Designing a nanobody against desulfoferrodoxin

How does a binder cover exposed hydrophobic side chains when lysines, histidines and glutamate lie among them? This site on desulfoferrodoxin poses that problem: burying nonpolar surface is favourable, but burying a charge without a partner is costly.

Target sequence: MPNQYEIYKCIHCGNIVEVLHAGGGDLVCCGEPMKLMKEGTSDGAKEKHVPVIEKTANGYKVTVGSVAHPMEEKHWIEWIELVADGVSYKKFLKPGDAPEAEFCIKADKVVAREYCNLHGHWKAEA

Starting nanobody: EVQLQESGGGLVQAGGSLRLSCAASGRTLSNAVTGWFRQAPGKEREFVAEIDGKYGVTYYADSVKGRFTISRDNAKNTVYLQMNSLKPEDTAVYYCAAGVGLGGDMDYWGQGTQVTVSS

A model of the two together, with the target as the first chain:
Amino acid sequence: MPNQYEIYKCIHCGNIVEVLHAGGGDLVCCGEPMKLMKEGTSDGAKEKHVPVIEKTANGYKVTVGSVAHPMEEKHWIEWIELVADGVSYKKFLKPGDAPEAEFCIKADKVVAREYCNLHGHWKAEA
Amino acid sequence: EVQLQESGGGLVQAGGSLRLSCAASGRTLSNAVTGWFRQAPGKEREFVAEIDGKYGVTYYADSVKGRFTISRDNAKNTVYLQMNSLKPEDTAVYYCAAGVGLGGDMDYWGQGTQVTVSS
Repeated sequence: MPNQYEIYKCIHCGNIVEVLHAGGGDLVCCGEPMKLMKEGTSDGAKEKHVPVIEKTANGYKVTVGSVAHPMEEKHWIEWIELVADGVSYKKFLKPGDAPEAEFCIKADKVVAREYCNLHGHWKAEA
Repeated sequence: EVQLQESGGGLVQAGGSLRLSCAASGRTLSNAVTGWFRQAPGKEREFVAEIDGKYGVTYYADSVKGRFTISRDNAKNTVYLQMNSLKPEDTAVYYCAAGVGLGGDMDYWGQGTQVTVSS
């Protein structure tokens, strides 16, 4: 069942959607259920994806990941997101950008998420 | 619905080569990750290689780097695994799989094809 903030992707057309309101129904695209892109929280043997959250004077800086992720035409971080106090902030990135984002918010607890075009959805908390 | 059919397995002498095919039917794999996994008797299924359908980016397990090559033919909706310099430890049932996530979470699986490498 969908939950708010969940990211779903269609295996056939590649559409990605975010759930804004959980209505309890199935998400279908191209005649089949969409795949939940569940957030990874620990790095494997490939590129480092788990976001690194640094508190700054004006808020937070999020970097992907503990070693900078590639930002190439075929392999890049599509967006970095910070979720805090019921608000979602997203910075969309393009190949060639640094794999980082700064957010000017004041919150005690934050969740950072990022999406890699090849390796899916990842998160960390602070 | 995607259906996957492997072919090309068989018996080969060490040092030899085989080419596995994974034909997809139903829907195109152009936005899916397609890959190969293998399972030897008494062992867990392990990742071998994968290829992204949209960009053709490839990844390999360390144990097969330099020996195996994954490729695709989008017009035939087929993914290939060229296996060179085969070793007895490559003996396994090889499975084709497809999904949207990399790193082993696949939604569709083939039935498997046996590869046996004799010394």

All structures and outcomes here are computed predictions that no measurement has verified. Numbering runs sequentially along each chain, without an antibody scheme. Each design is built on, and compared with, the best so far, called the incumbent.

1. Q: How do R to S at position 27, A to N at 32 and Y to N at 108 affect the bound state? A: It is predicted to be destabilised. The incumbent's R27, in CDR1, rests against target H12 and C30, while its A32 and Y108 cover target I11. Small polar replacements may cover this patch poorly, though no reliable pose emerges to show it.

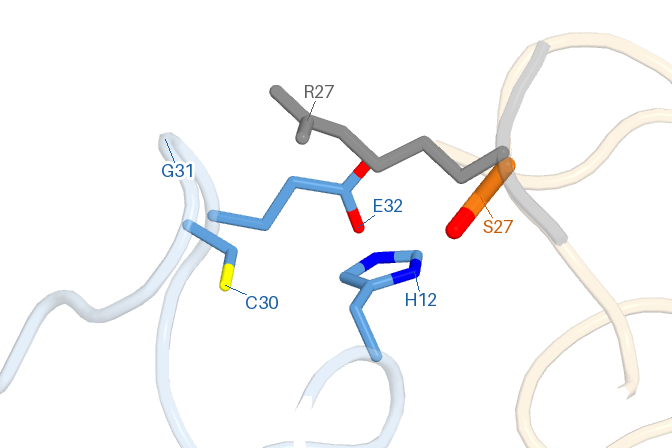
R to S at position 27, overlaid on the earlier pose near target H12 and C30, with the old side chain gray, the new orange and target residues blue. Dashes in these pictures mark polar contacts in a single prediction; only those that persist from model to model count as bonds in the text.

2. Q: Should the combination of R to K at position 27, D to N at 52, A to D at 98 and Y to F at 108 be avoided? A: Yes, predicted binding drops sharply. Phenylalanine lacks the hydroxyl for Y108's hydrogen bond to target E32, and binder D98 may bring charge near target I11. The binder's placement is too uncertain to confirm either cause.

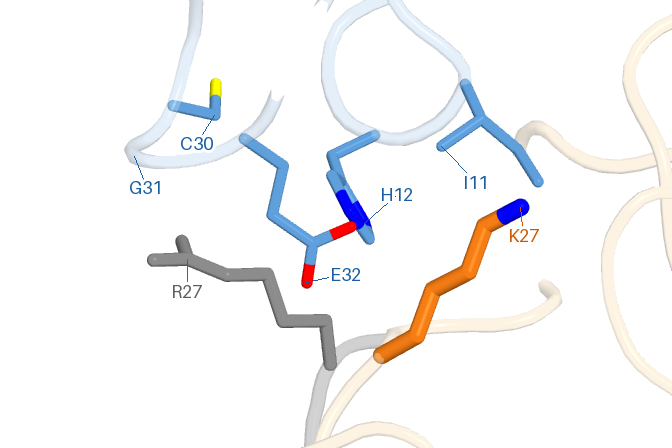
R to K at position 27, overlaid on the earlier pose near target H12 and C30.

3. Q: Which way does binding move with T to Y at position 28, L to E at 102, D to E at 107 and Y to S at 108? A: Downward, in the prediction. In CDR3, L102 lies against target L118 and H119, and Y108 against target I11. Losing both hydrophobic contacts is a plausible cost, but the new geometry is unresolved.

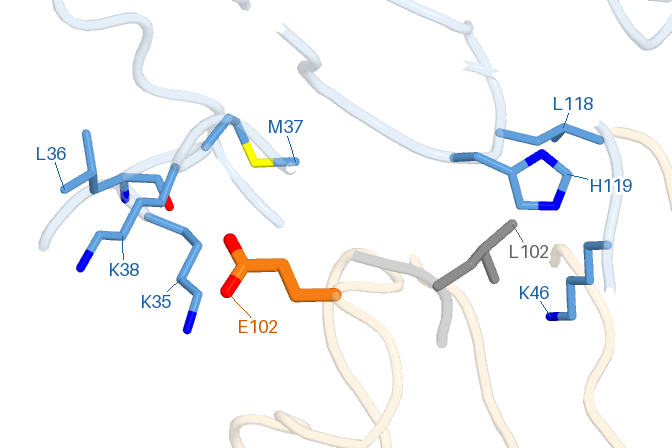
L to E at position 102, overlaid on the earlier pose near target L118 and H119.

4. Q: What happens to the bound state with A to L at position 32, D to N at 52 and D to L at 107? A: It is strongly destabilised in the model. Leucine cannot keep binder D107's salt bridge to target K35, and at position 32 it may crowd target I11. No dependable pose tests these ideas.

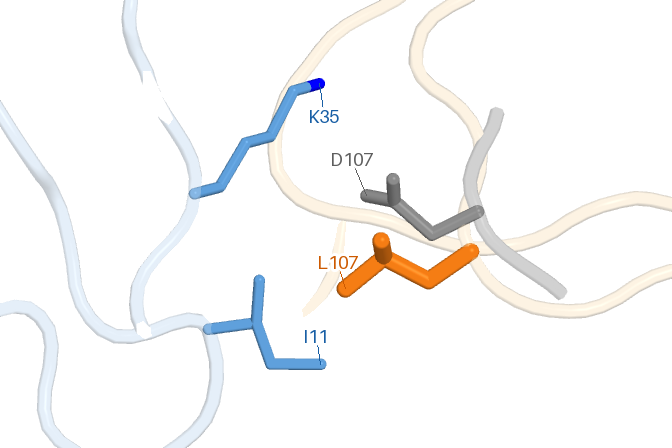
D to L at position 107, with target I11 and K35.

5. Q: Should Y to E at position 55 be avoided? A: Yes, expected binding falls steeply. This CDR2 tyrosine lies along target K74. Glutamate might seem a natural partner for lysine, yet the model finds no convincing placement, suggesting that the ring's broad surface matters more than an opposite charge.

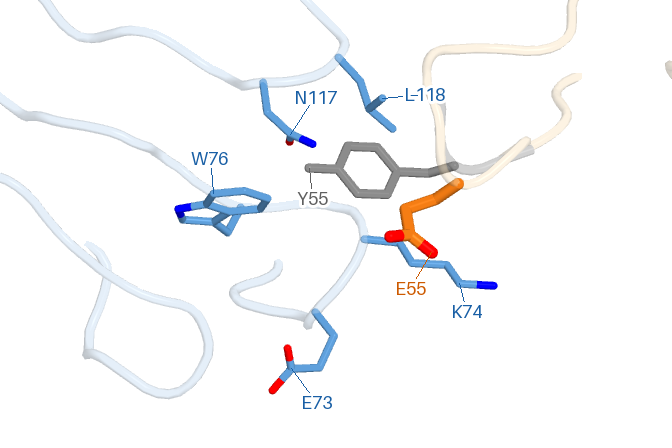
Y to E at position 55, overlaid on the earlier pose near target K74 and W76.

6. Q: In which direction do D to V at position 52, Y to D at 59, L to T at 102 and Y to L at 108 take binding? A: Far downward, as modelled. The first three alter residues touching target L118 or H119, and the last removes the hydrogen bond to target E32. Without a trustworthy pose, their effects remain unclear.

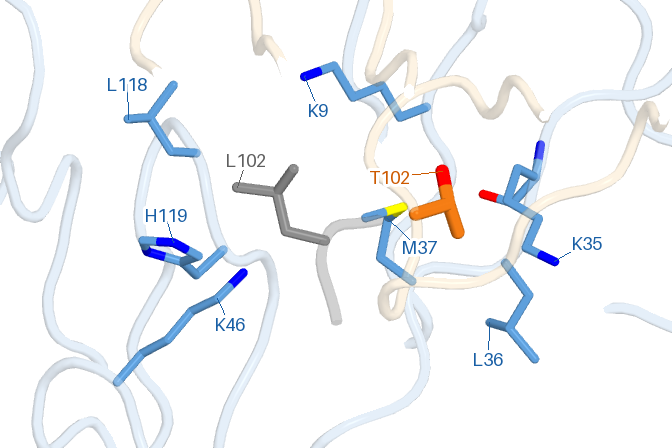
L to T at position 102, overlaid on the earlier pose near target L118 and H119.

7. Q: How does Y to D at position 59 alone affect the bound state? A: It is predicted to be greatly stabilised. The CDR2 tyrosine hydrogen-bonds to target E47, H75 and H119; aspartate trades these for a salt bridge to target K46. Charge pairing apparently suits this spot better, and design 6 probably suffers from its accompanying replacements. This becomes the incumbent.

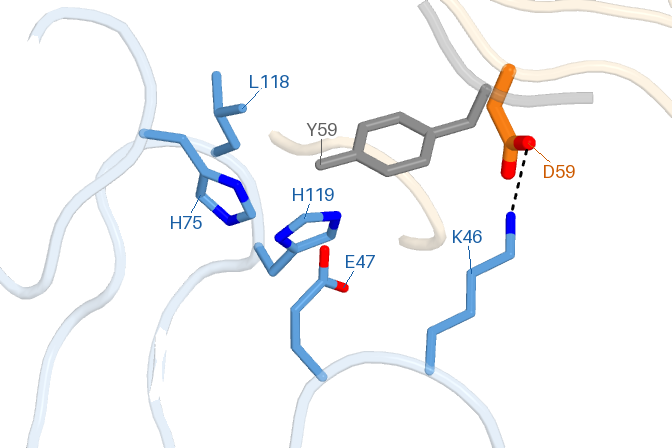
Y to D at position 59, with target K46, E47, H75 and H119.

8. Q: Should V to I at position 100 be avoided? A: On this incumbent, yes: computed binding drops sharply. The CDR3 valine contacts target I11, K35 and M37. Isoleucine keeps these and also reaches target K9, so the contacts do not explain the loss.

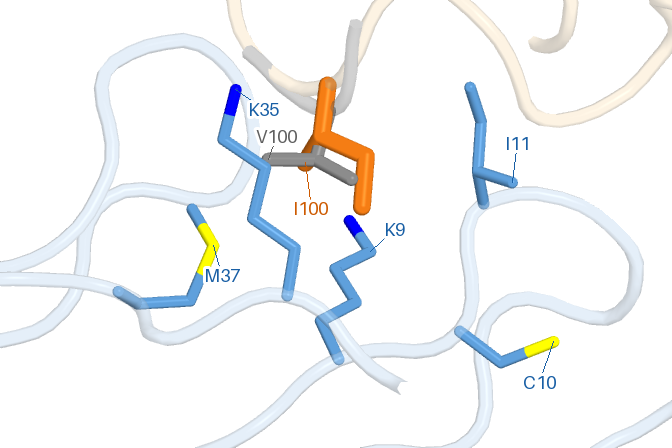
V to I at position 100, with target K9, I11, K35 and M37.

9. Q: Which way does binding go with Y to W at position 55, V to T at 100 and Y to F at 108? A: Downward: predicted binding deteriorates. Tryptophan adds contact with target W76 and L118, but threonine loses target I11 and M37, and phenylalanine gives up the bond to target E32. The losses seem to outweigh the gain.

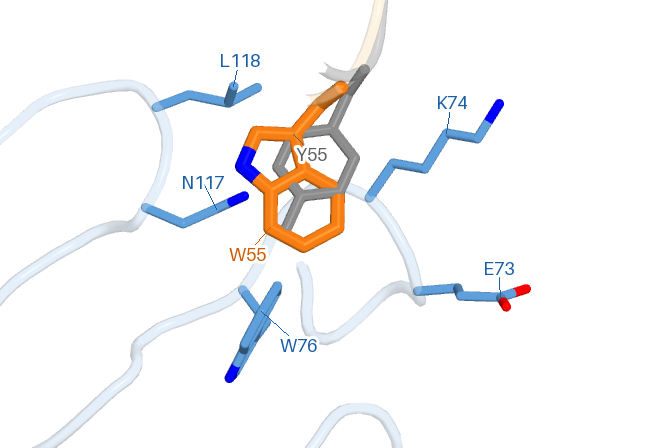
Y to W at position 55, with target K74, W76 and L118.

10. Q: How does the bound state respond to R to K at position 27, D to E at 52, A to P at 98 and G to E at 101? A: The model strongly destabilises it and yields no reliable pose. Binder A98 and G101 only graze target I11 and L118, respectively. Adding proline and removing glycine may instead act by restricting the shape of CDR3.

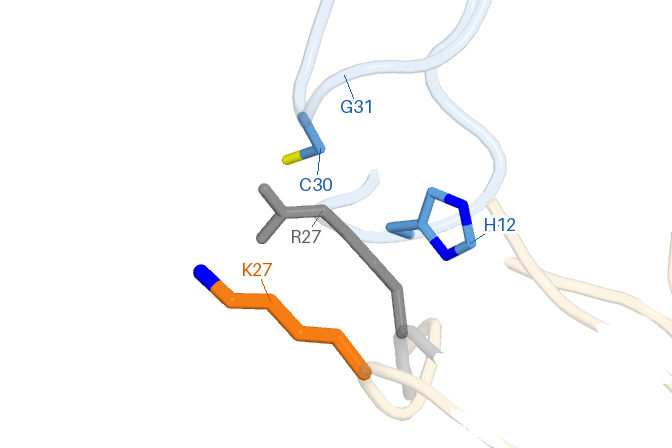
R to K at position 27, overlaid on the earlier pose near target H12, C30 and G31.

11. Q: Should one avoid combining L to G at position 29, D to S at 52, L to F at 102 and Y to W at 108? A: Yes, predicted binding is much weaker. As the pose shifts, glycine scarcely reaches target I11, phenylalanine leaves target L118 for W122, and tryptophan finds no lasting contact. Uncovering I11 probably contributes.

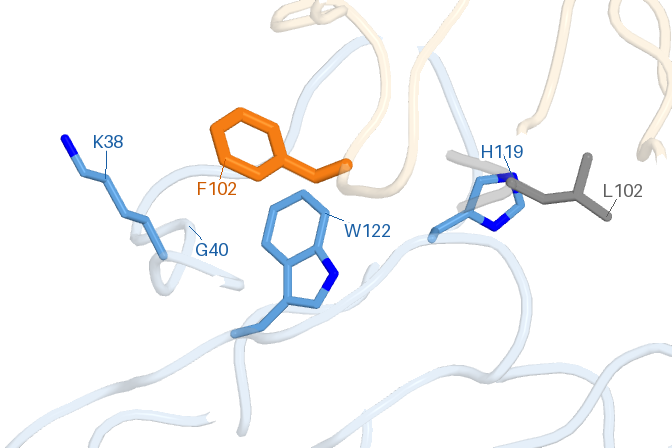
L to F at position 102 near target H119 and W122, with the old binder overlaid on the new pose.

12. Q: Where does binding head with R to Q at position 27, T to F at 28 and D to G at 107? A: Steeply downward, by prediction. CDR1 loses contact with target C30 and a backbone hydrogen bond to target H12, while position 107 releases target K35. The binder shifts and its L102 leaves target L118, suggesting that local losses spread.

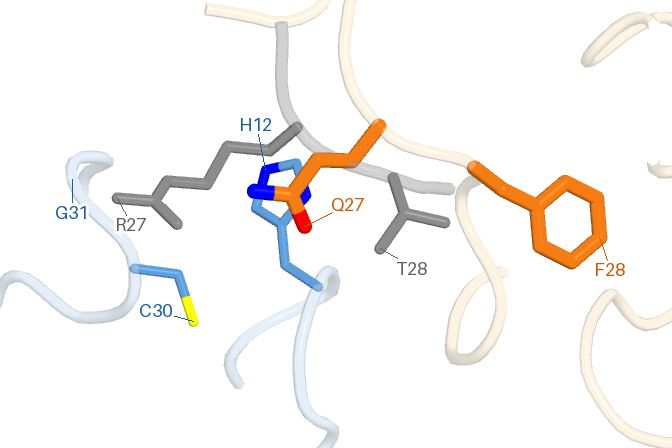
R to Q at position 27 and T to F at 28, with target H12 and C30.

13. Q: What do L to Y at position 29, A to W at 32, G to L at 99 and D to E at 107 do to the bound state? A: It is expected to be greatly destabilised. Tyrosine and leucine both contact target I11, and glutamate pairs with target K35. However, tryptophan loses alanine's contact with I11, and binder T28 its bond to target H12. The added bulk may force the accompanying shift in pose.

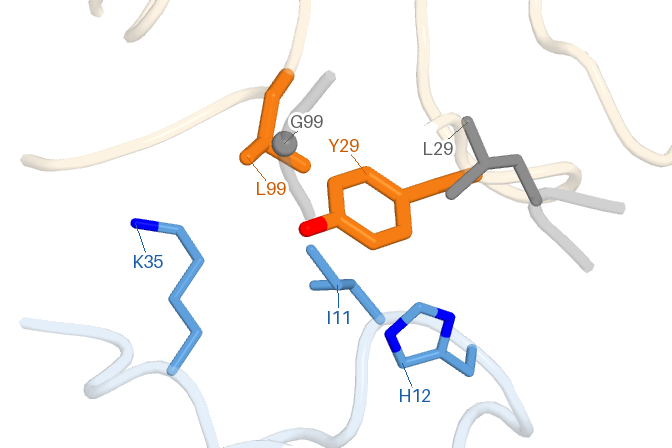
L to Y at position 29 and G to L at 99, with target I11, H12 and K35.

14. Q: Should the set T to I at position 28, N to R at 31, G to S at 99 and L to N at 102 be avoided? A: Yes, modelled binding falls a long way. The binder sits differently, with position 28 detached from target H12 and position 31 from target C13. Binder N102 hydrogen-bonds to the backbone of target N117 and G120, apparently too little compensation.

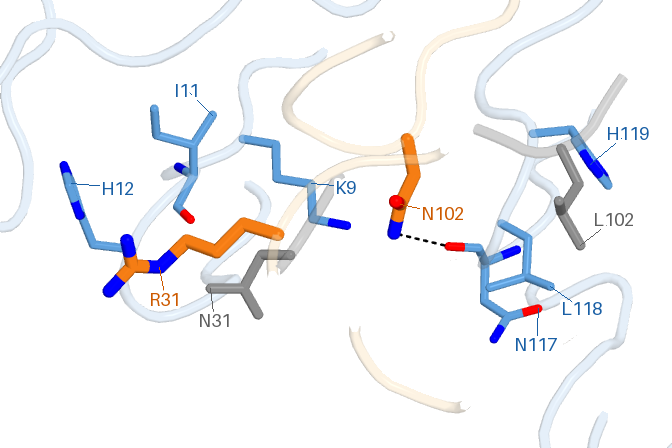
L to N at position 102 and N to R at 31 near target H12 and L118, with the old binder overlaid on the new pose.

15. Q: Which way does binding move with T to L at position 28, G to T at 101 and L to M at 102? A: Upward: predicted binding improves. Leucine covers target I11 and H12, threonine meets target H119, and methionine keeps the packing and backbone bond with target L118 while adding a backbone bond to target S42. Binder Y55 also gains target W76 and N117. Broader coverage may outweigh the loss of binder D59's salt bridge. All three replacements enter the incumbent.

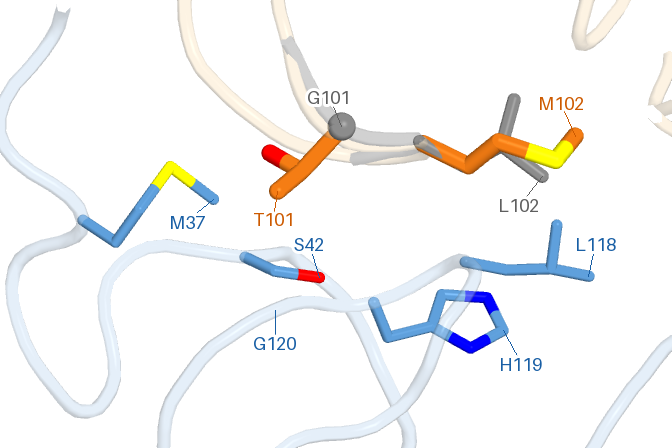
L to M at position 102 and G to T at 101, with target S42, L118 and H119.

16. Q: How would you characterise the impact of D to N at position 52 on the bound state? A: It is essentially unaltered in the model. Either CDR2 side chain rests on target L118, so the charge seems dispensable. The incumbent stays.

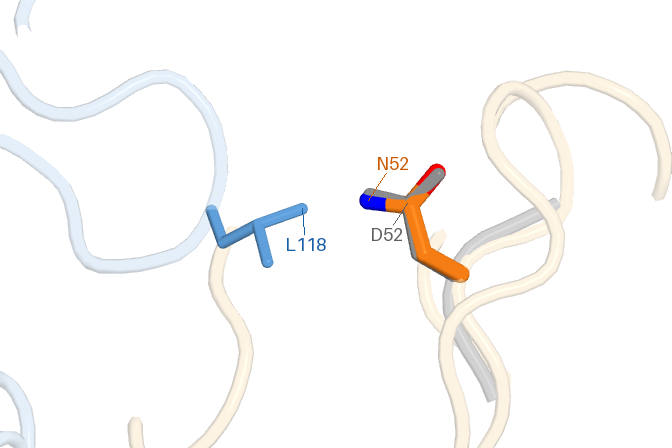
D to N at position 52, with target L118.

17. Q: Should D to N at position 52, V to I at 100, T to R at 101 and G to D at 103 together be avoided? A: No, they boost predicted binding. Asparagine keeps target L118, isoleucine adds target K9, and arginine and aspartate lie against target H119. Binder D59 and D107 regain salt bridges to target K46 and K35. Since isoleucine alone fares badly in design 8, context appears to matter. All four carry forward.

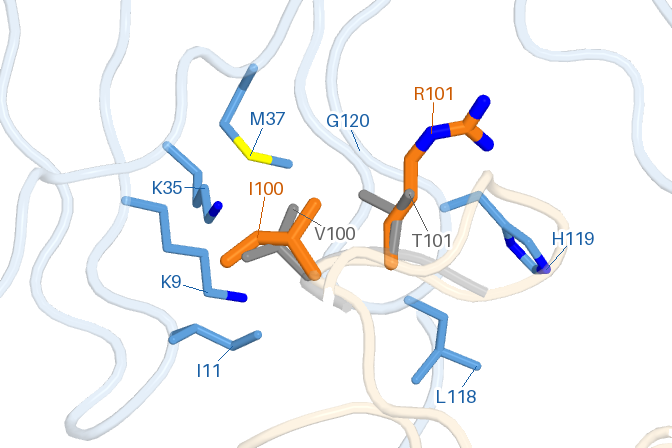
V to I at position 100 and T to R at 101, with target K9, I11 and H119.

18. Q: What direction does binding take with L to T at position 28, Y to E at 55 and M to Y at 102? A: Far downward, as computed. In a shifted pose, threonine gives up target I11, glutamate retains only target K74, and tyrosine leaves target L118 for K38, E39 and G40. Reduced hydrophobic coverage is a likely cause, consistent with design 5.

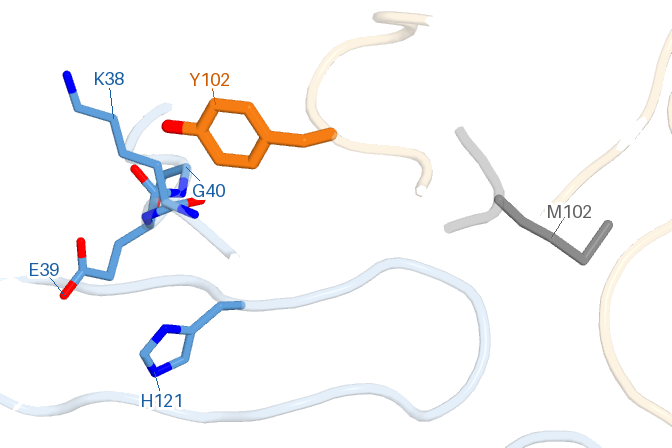
M to Y at position 102 near target K38, E39 and G40, with the old binder overlaid on the new pose.

The best overall is design 17, predicted to bind far better than the start: EVQLQESGGGLVQAGGSLRLSCAASGRLLSNAVTGWFRQAPGKEREFVAEINGKYGVTDYADSVKGRFTISRDNAKNTVYLQMNSLKPEDTAVYYCAAGIRMDGDMDYWGQGTQVTVSS

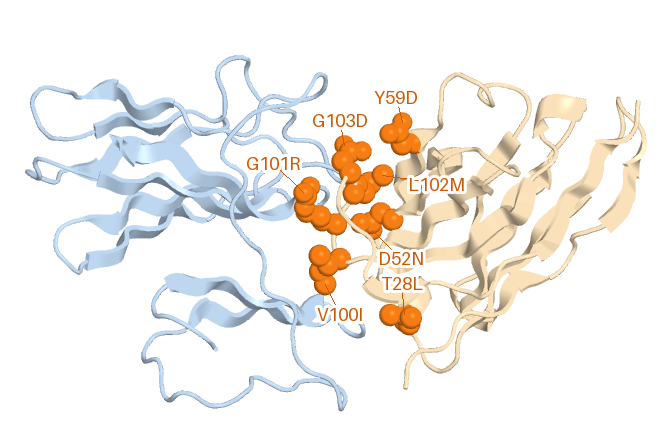
The final complex, with the target pale blue, the binder pale orange and side chains that differ from the start as orange spheres.

The predictions favour covering two patches. Around target I11, they favour hydrophobic side chains at binder positions 28 and 100, a small A32, and Y108 with its hydroxyl bonded to target E32, while binder R27 and N31 contact the adjoining loop. Around target L118 and H119, they favour an aromatic ring at 55 and leucine or methionine at 102; position 52 accepts aspartate or asparagine. Aspartates at 59 and 107 suit target K46 and K35. Binder L28, I100, R101, M102 and D103 are supported only in combination.

The predictions argue against glutamate at 55 and, less directly because the replacements come in groups, against enlarging 32, placing polar or aromatic residues at 102, or giving up the acid at 107 or the tyrosine at 108.